The target is a pentatricopeptide repeat-containing protein from Rotaria: MPDSFCHDNQIQTALIDMWGKIGYMDKAKEIFEKNLQPDQTMHNSMIHGYGLNGKSVEAIQHYHRLPKDFIDEITNISVLNARSHSGLIDEACSIFQSIRNKTETIYSAMIDCFSRGSFFEEAQKLIDECELSHPPSVSMYS

The starting antibody Fv, with each chain numbered sequentially: VH: EVKLEESGGGLVQPGGSMKLSCVASGFTSSYYAINWVRQSPEKGLEWVAEIVIYFEEYVTYYAESVKGRFTISSDKSKRSVYLQMNNLRAEDTGIYFCSLYIDNVDYWGQGTLVTVSS VL: QAVVTQESALTTSPGETVTLTCRSSTGSVKYGYQVNWVQEKPDHLFTGLIGGTSYRIPGVPARFSGSLIGDKAALTITGAQTDDEAIYFCALLRGDSIVFGGGTKLTVL

The predicted pose of the binder on its target:
């Protein structure tokens, strides 16, 4: 890429997303580290890319180093999806409990986390809770 | 009570090697980071290396000035983090501190002096 | 890479409010990186004061607070005391690196 494109946050975020999706996180990280003023979207793309590549330590570290003002629904979904070990359940629960506006997608991410860890009673409890908050048109049953 | 104790500093010649140790105890967490930070009159406080530990996994990071020469590692059974320093230079002289960062709390040790001089 | 800038020295009096600032050469500190504050007292005694930009570490006196002011991080001492005379460092926690400022020598007359 020409150097003039390296300073455009929208272009740099698209490149980070591309490199993350095809598994080249070192290249995504290189682009991120050259940015002078990384915005919320760029941070979310890094966390998402780490999660896609099984780099749960890097994802969680990035999440915990964000100011609270930078954490949104996309951030929380990305870190909940970045799971590699049973210990991630405890961190995911803490993050899930801290989210004020729990969307259908956030519920789906946490339900999947519980189900993959064989916490089926907890998963069912969240399904029931989600149905009370988000009537049955939600995609989590798909 | 969190306790950090550094050791292993001393006098070494340029090009030499040295291994620092940090014993970290008094906390329970599956997620934490330990950093080496050095202080010198010329550069003030300078971050050197970090090990981020999450359960049985870890990642390491290094300052550009030490990449390829320094290695941070851990021995969980001894509650210890190490800094292996190779090909030492005069500019590596300073007081080396380990610090523990956990749940937005930054704990510091007392430091160990490293002097690189002929 | 990033350079973190602090006032080199500040002077205050007991009971006064003083604010130390921390600025990054690579832009505003509000763009998603945490700032920690550490106090150094004689014989290289480092004590963490503020983590996560504004979290007062347990045991730190309530007169210390961390915040963002514009594009800078700030450490405010409300009602400074003579034993607050020290060197104060900020640290910018970037993704895979940490950058320290040069430190501010606070004198309390």

All structures and binding effects here come from computational prediction, so treat them as informed guesses rather than measurements.

## Variant 1: light-chain 26 and 31

With light-chain threonine 26 to glycine and tyrosine 31 to leucine, the binding outlook is likely neutral. In CDR-L1, Gly26 gives up most of the contact with target Leu36. Leu31 keeps target Phe70 but loses Gln37, Pro38 and a backbone hydrogen bond to His43. These loop-centered contacts seem dispensable, but neither mutation is kept.

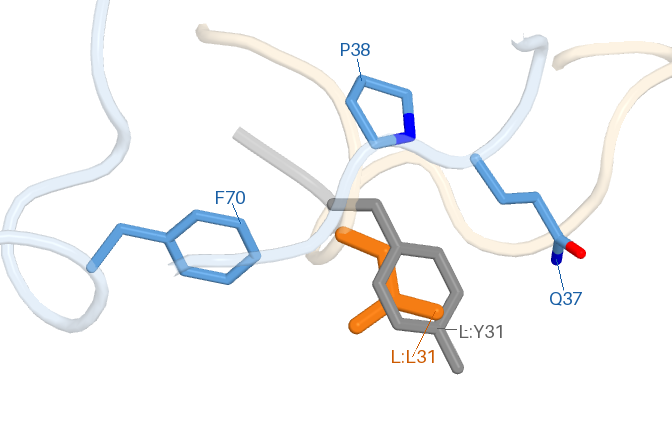
Light-chain tyrosine 31 to leucine, with the old side chain gray, the new one orange, and target Gln37, Pro38 and Phe70 blue. These views use one predicted model apiece and draw its polar contacts as dashes; the discussion ignores those that don't recur across predictions.

## Variant 2: heavy-chain 54

Heavy-chain tyrosine 54 to aspartate is predicted to make the antibody bind better. This CDR-H2 residue still touches target Val57 and Leu88, but loses Ile60 and a hydrogen bond to the Gly87 backbone. It also puts a negative charge near target Glu91, so the contacts don't explain the gain. Asp54 joins the parent sequence.

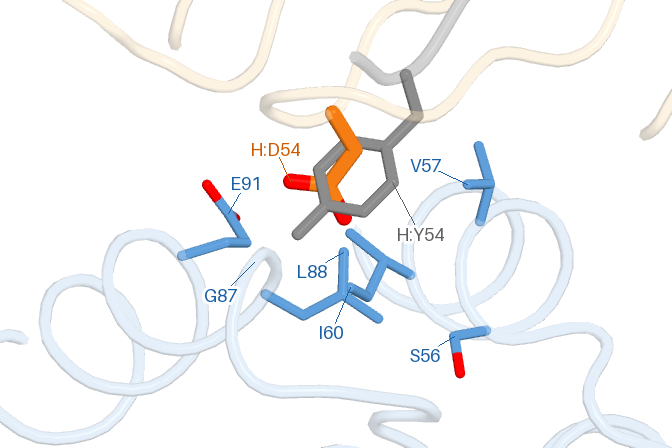
Heavy-chain tyrosine 54 to aspartate, near target Val57, Ile60, Leu88 and Glu91.

## Variant 3: light-chain 95

Predicted binding improves with light-chain glycine 95 to valine. The CDR-L3 glycine only grazes the target, whereas valine rests against target Phe32 and His62 and hydrogen-bonds through its backbone to Gln61. A small nonpolar side chain probably fills space that glycine leaves empty. Val95 is carried forward.

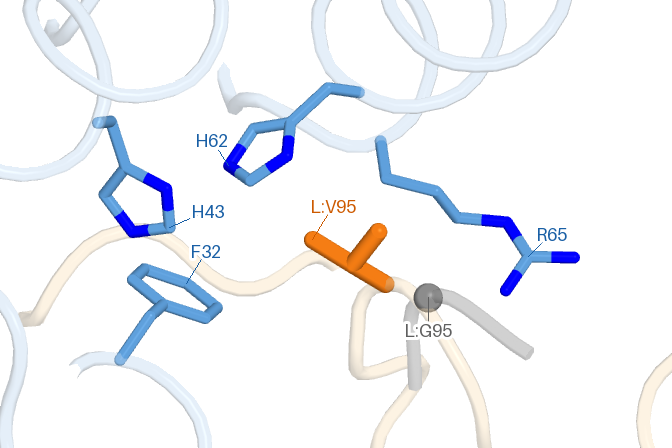
Light-chain glycine 95 to valine, with target Phe32, His43, His62 and Arg65.

## Variant 4: light-chain 28

On this prediction, light-chain serine 28 to arginine would make little difference to binding. Both residues only brush target Gln37 from CDR-L1, and the added charge finds no partner. Ser28 stays.

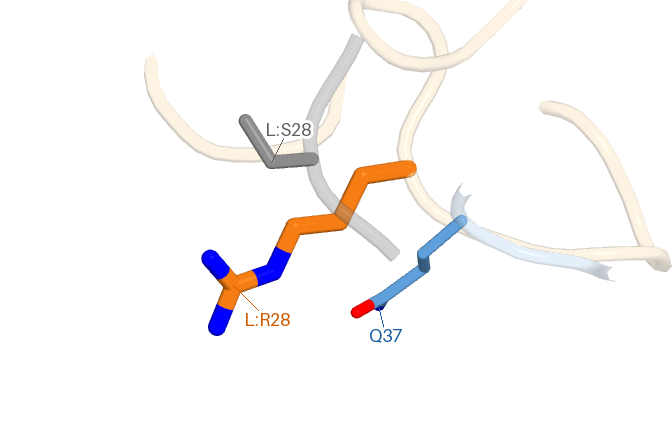
Light-chain serine 28 to arginine, beside target Gln37.

## Variant 5: heavy-chain 55

The outlook for heavy-chain phenylalanine 55 to glycine is likely positive. The ring lies against target Gly87, a contact that nearly disappears with glycine. Nothing gained at the interface explains the result, though glycine may let CDR-H2 turn more comfortably. Gly55 is adopted.

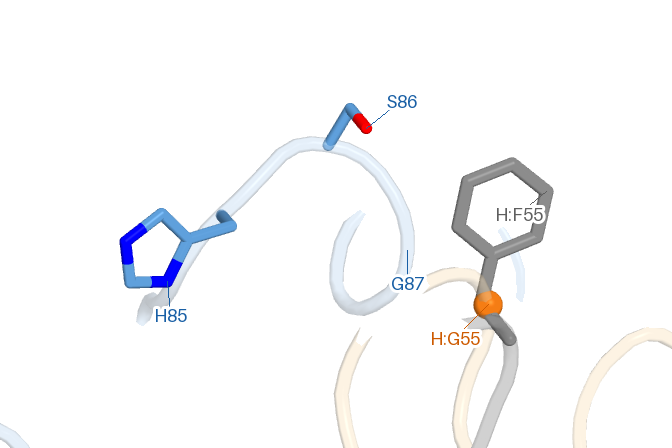
Heavy-chain phenylalanine 55 to glycine, near target His85, Ser86 and Gly87.

## Variant 6: heavy-chain 31

Heavy-chain tyrosine 31 to phenylalanine is expected to leave binding about the same. The CDR-H1 ring still sits against target Ile60, His64 and Glu91, all in helices. Only the hydrogen bond to target Gln61 goes, suggesting that the hydroxyl adds little. The parent sequence is unchanged.

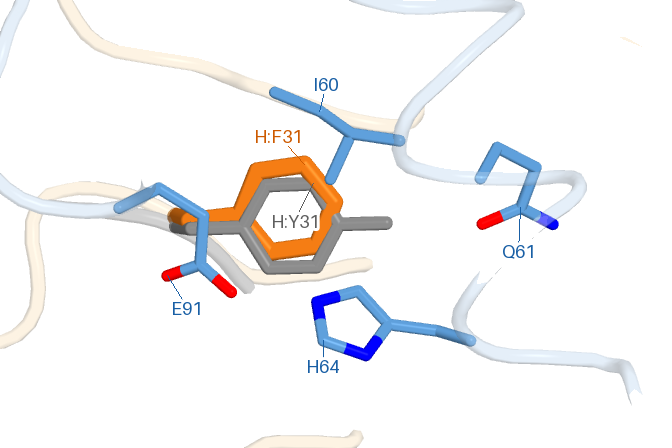
Heavy-chain tyrosine 31 to phenylalanine, with target Ile60, Gln61, His64 and Glu91.

## Variant 7: position 31 in both chains

Modelled binding worsens with heavy-chain tyrosine 31 to threonine plus light-chain tyrosine 31 to glutamate. Threonine trades the ring's packing and its bond to target Gln61 for a hydrogen bond to Glu91. Glutamate loses target Gln37 and hardly reaches Pro38 or Phe70. The lost heavy-chain ring is a plausible cause, but either mutation could contribute. Both are dropped.

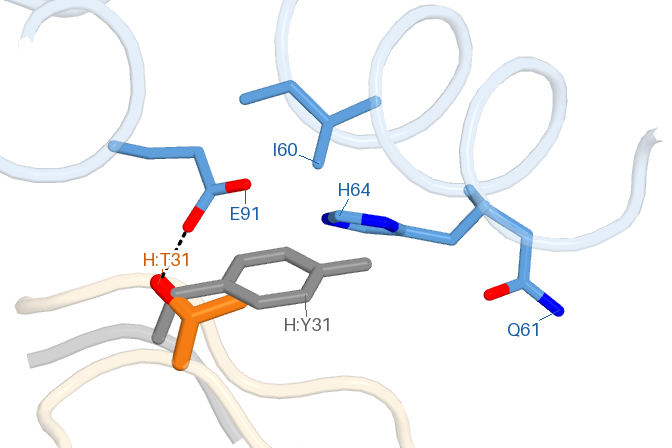
Heavy-chain tyrosine 31 to threonine, with target Ile60, Gln61, His64 and Glu91.

## Variant 8: heavy-chain 31 and light-chain 32

Combining heavy-chain tyrosine 31 to phenylalanine with light-chain glycine 32 to lysine would make binding stronger, according to the prediction. Phe31 packs as in variant 6, where it is neutral on the same parent sequence, so lysine probably supplies the gain.

Where glycine only skims the surface, Lys32 reaches from CDR-L1 across target Leu36 and Pro38 and hydrogen-bonds to the backbone of Glu33 and Asn35. Backbone carbonyls are good partners for a lysine's amino group. Both mutations are kept.

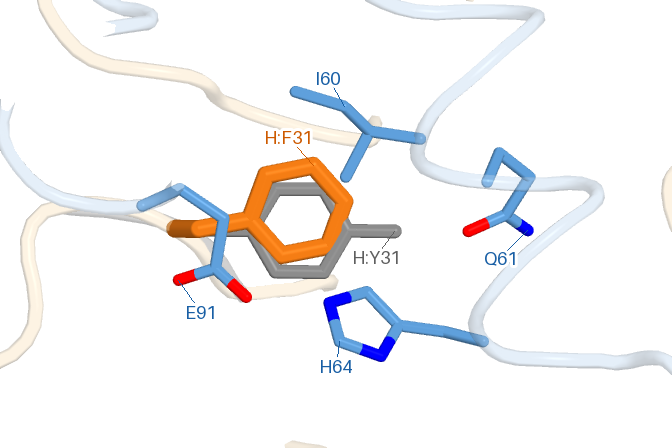
Heavy-chain tyrosine 31 to phenylalanine, shown against target Ile60, Gln61, His64 and Glu91.

## Variant 9: heavy-chain 30 and 52

For heavy-chain serine 30 to threonine with valine 52 to tryptophan, the binding outlook is likely very negative. Thr30 loses the serine's hydrogen bond to target Asp90. Trp52 retains target Gln61 but exchanges Val57 for Arg65, and heavy-chain Glu50 loses its hydrogen bond to Gln61. The bulky ring may crowd this polar cluster, though the two mutations can't be separated. Neither is kept.

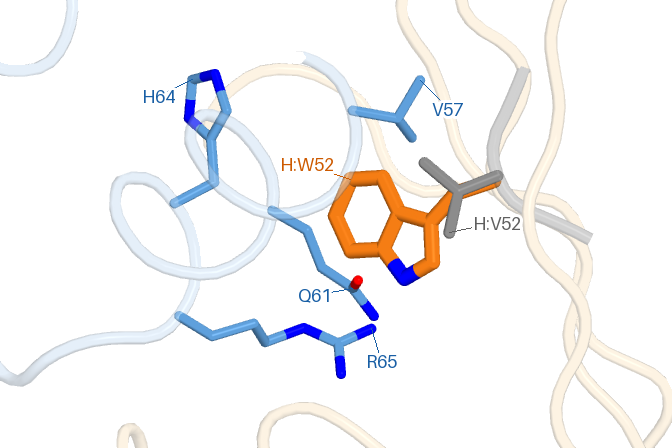
Heavy-chain valine 52 to tryptophan, with target Val57, Gln61, His64 and Arg65.

## Variant 10: light-chain 32 and 33

Light-chain lysine 32 to tyrosine with tyrosine 33 to tryptophan is predicted to make the antibody bind worse. Trp33 picks up broad contact with target Phe32, His43, His62, Arg65 and Pro67. Tyr32, however, loses the lysine's hydrogen bonds and packing. Extra aromatic surface apparently doesn't compensate, and may itself fit poorly. The parent sequence stands.

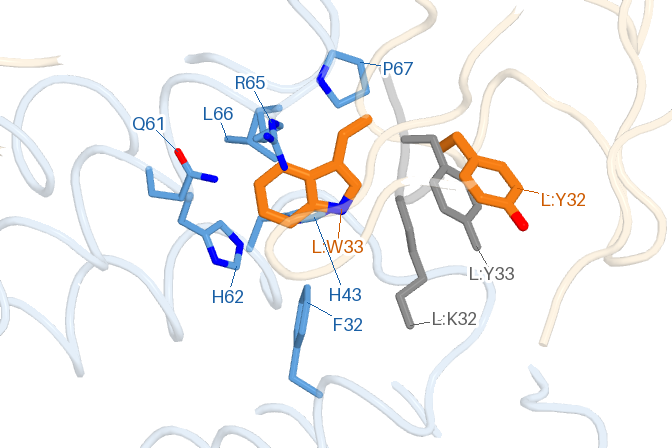
Light-chain lysine 32 to tyrosine and tyrosine 33 to tryptophan, near target Phe32, His43, His62, Arg65 and Pro67.

## Variant 11: heavy-chain 59

Computed binding weakens with heavy-chain valine 59 to glycine. The CDR-H2 valine covers target Val57 and Glu58, which glycine is too small to do, and heavy-chain Asp54 also loses contact with Val57. Covering this exposed hydrophobic spot on the helix seems to matter, so Val59 stays.

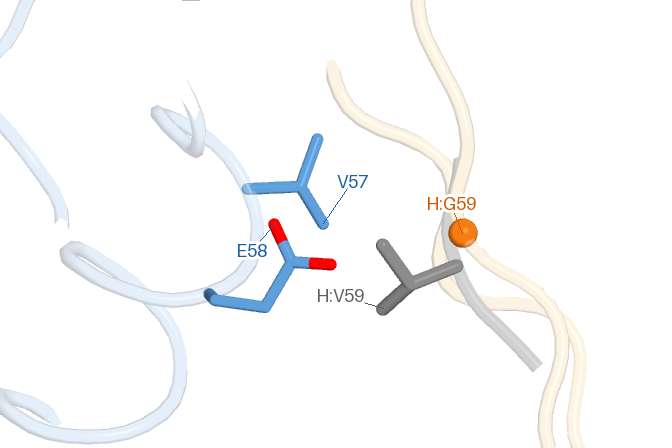
Heavy-chain valine 59 to glycine, beside target Val57 and Glu58.

## Variant 12: heavy-chain 31

On this prediction, heavy-chain phenylalanine 31 to glycine would make binding weaker. Packing against target Ile60 and His64 vanishes, leaving only a glancing contact with Glu91. Together with the tyrosine and threonine results, this points to the aromatic ring as the useful feature. Phe31 stays.

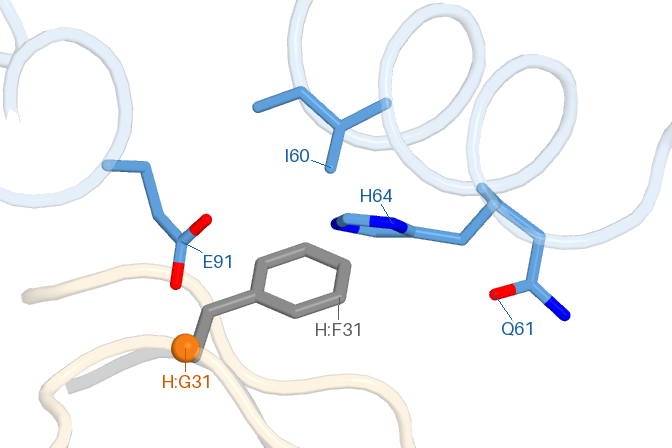
Heavy-chain phenylalanine 31 to glycine, with target Ile60, Gln61, His64 and Glu91.

## Variant 13: light-chain 95 and 96

Light-chain valine 95 to alanine with aspartate 96 to threonine has a likely positive binding outlook. Alanine preserves the valine's contacts with target Gln61 and His62. Asp96 forms a salt bridge with target Lys29 but also sits near the negative Glu33, whereas Thr96 gives up the bridge and hydrogen-bonds to Glu33. Relieving that repulsion may help, although neither mutation is tested alone. Both enter the parent sequence.

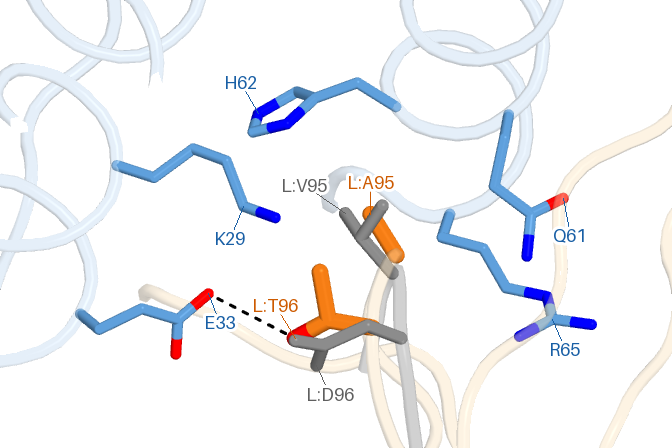
Light-chain valine 95 to alanine and aspartate 96 to threonine, with target Lys29, Glu33, Gln61 and His62.

## Variant 14: light-chain 31

Light-chain tyrosine 31 to tryptophan is expected to make the antibody bind much as before. The larger ring adds target Pro38, Asp39 and Phe70 to the existing Gln37 and His43 contacts. As in variant 1, the amount of packing here seems to matter little. Tyr31 stays.

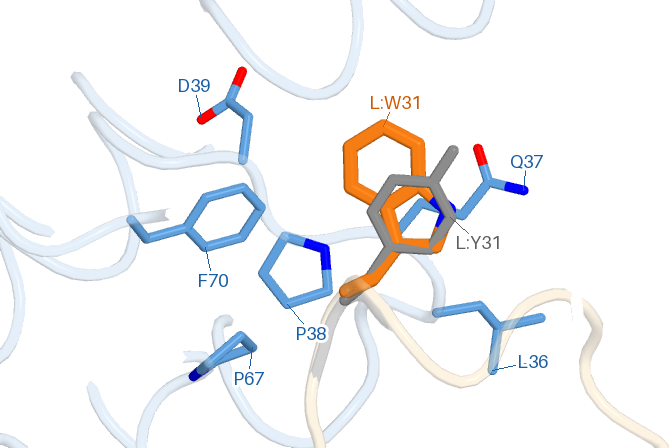
Light-chain tyrosine 31 to tryptophan, near target Gln37, Pro38, Asp39 and Phe70.

## Variant 15: light-chain 94

Predicted binding holds with light-chain arginine 94 to phenylalanine. A salt bridge to target Glu33 gives way to packing on Phe32 and Glu33, while the CDR-L3 backbone keeps its hydrogen bond to target Arg65. The exchange looks roughly even, and Arg94 stays.

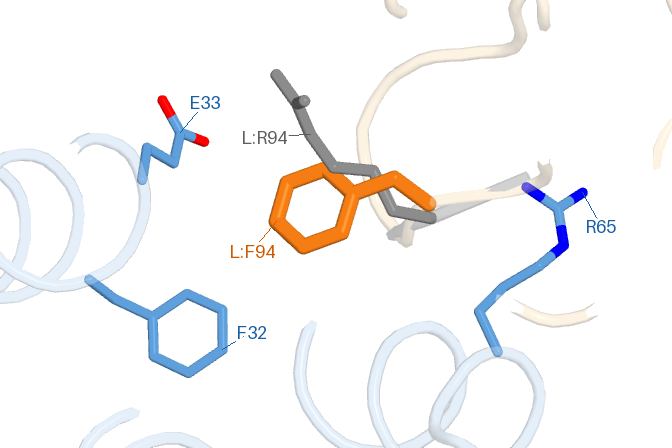
Light-chain arginine 94 to phenylalanine, with target Phe32, Glu33 and Arg65.

## What the predictions favor

The best design is variant 13, predicted to bind far better than the start, with a confidently modelled interface: VH: EVKLEESGGGLVQPGGSMKLSCVASGFTSSFYAINWVRQSPEKGLEWVAEIVIDGEEYVTYYAESVKGRFTISSDKSKRSVYLQMNNLRAEDTGIYFCSLYIDNVDYWGQGTLVTVSS VL: QAVVTQESALTTSPGETVTLTCRSSTGSVKYKYQVNWVQEKPDHLFTGLIGGTSYRIPGVPARFSGSLIGDKAALTITGAQTDDEAIYFCALLRATSIVFGGGTKLTVL

It carries heavy-chain Phe31, Asp54 and Gly55, and light-chain Lys32, Ala95 and Thr96.

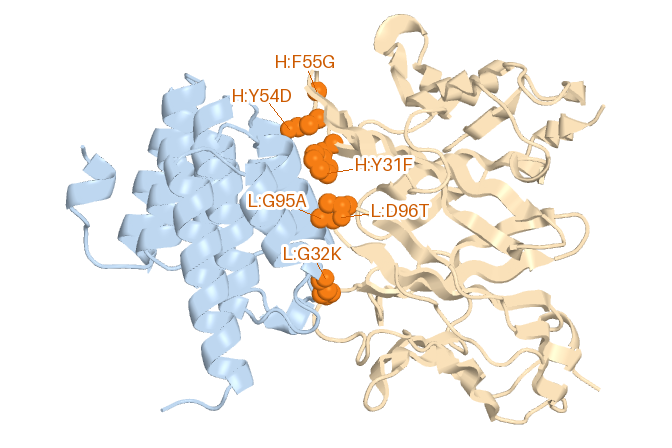
The final complex, with the target pale blue, the antibody pale orange, and side chains that differ from the start as orange spheres.

The interface centers on the target helix running from Val57 to Arg65. On the heavy chain, the predictions favor an aromatic ring at 31 against target Ile60 and His64, and compact valines at 52 and 59 over Val57. Heavy-chain Glu50, never mutated, pairs with target Gln61 and Arg65. At heavy-chain 54 and 55, aspartate and glycine beat the original aromatics for reasons the contacts leave open.

On the light chain, they favor lysine at 32 to reach the backbone of target Glu33 and Asn35, and a small nonpolar residue at 95 against His62. A neutral hydrogen-bond donor at 96, facing Glu33, looks suitable alongside Ala95. Light-chain 28, 31 and 94 appear more tolerant.

The predictions argue against stripping the side chain from heavy-chain 31 or 59 and, less certainly because they come from paired mutations, against tryptophan at heavy-chain 52 or bulky aromatics at both light-chain 32 and 33.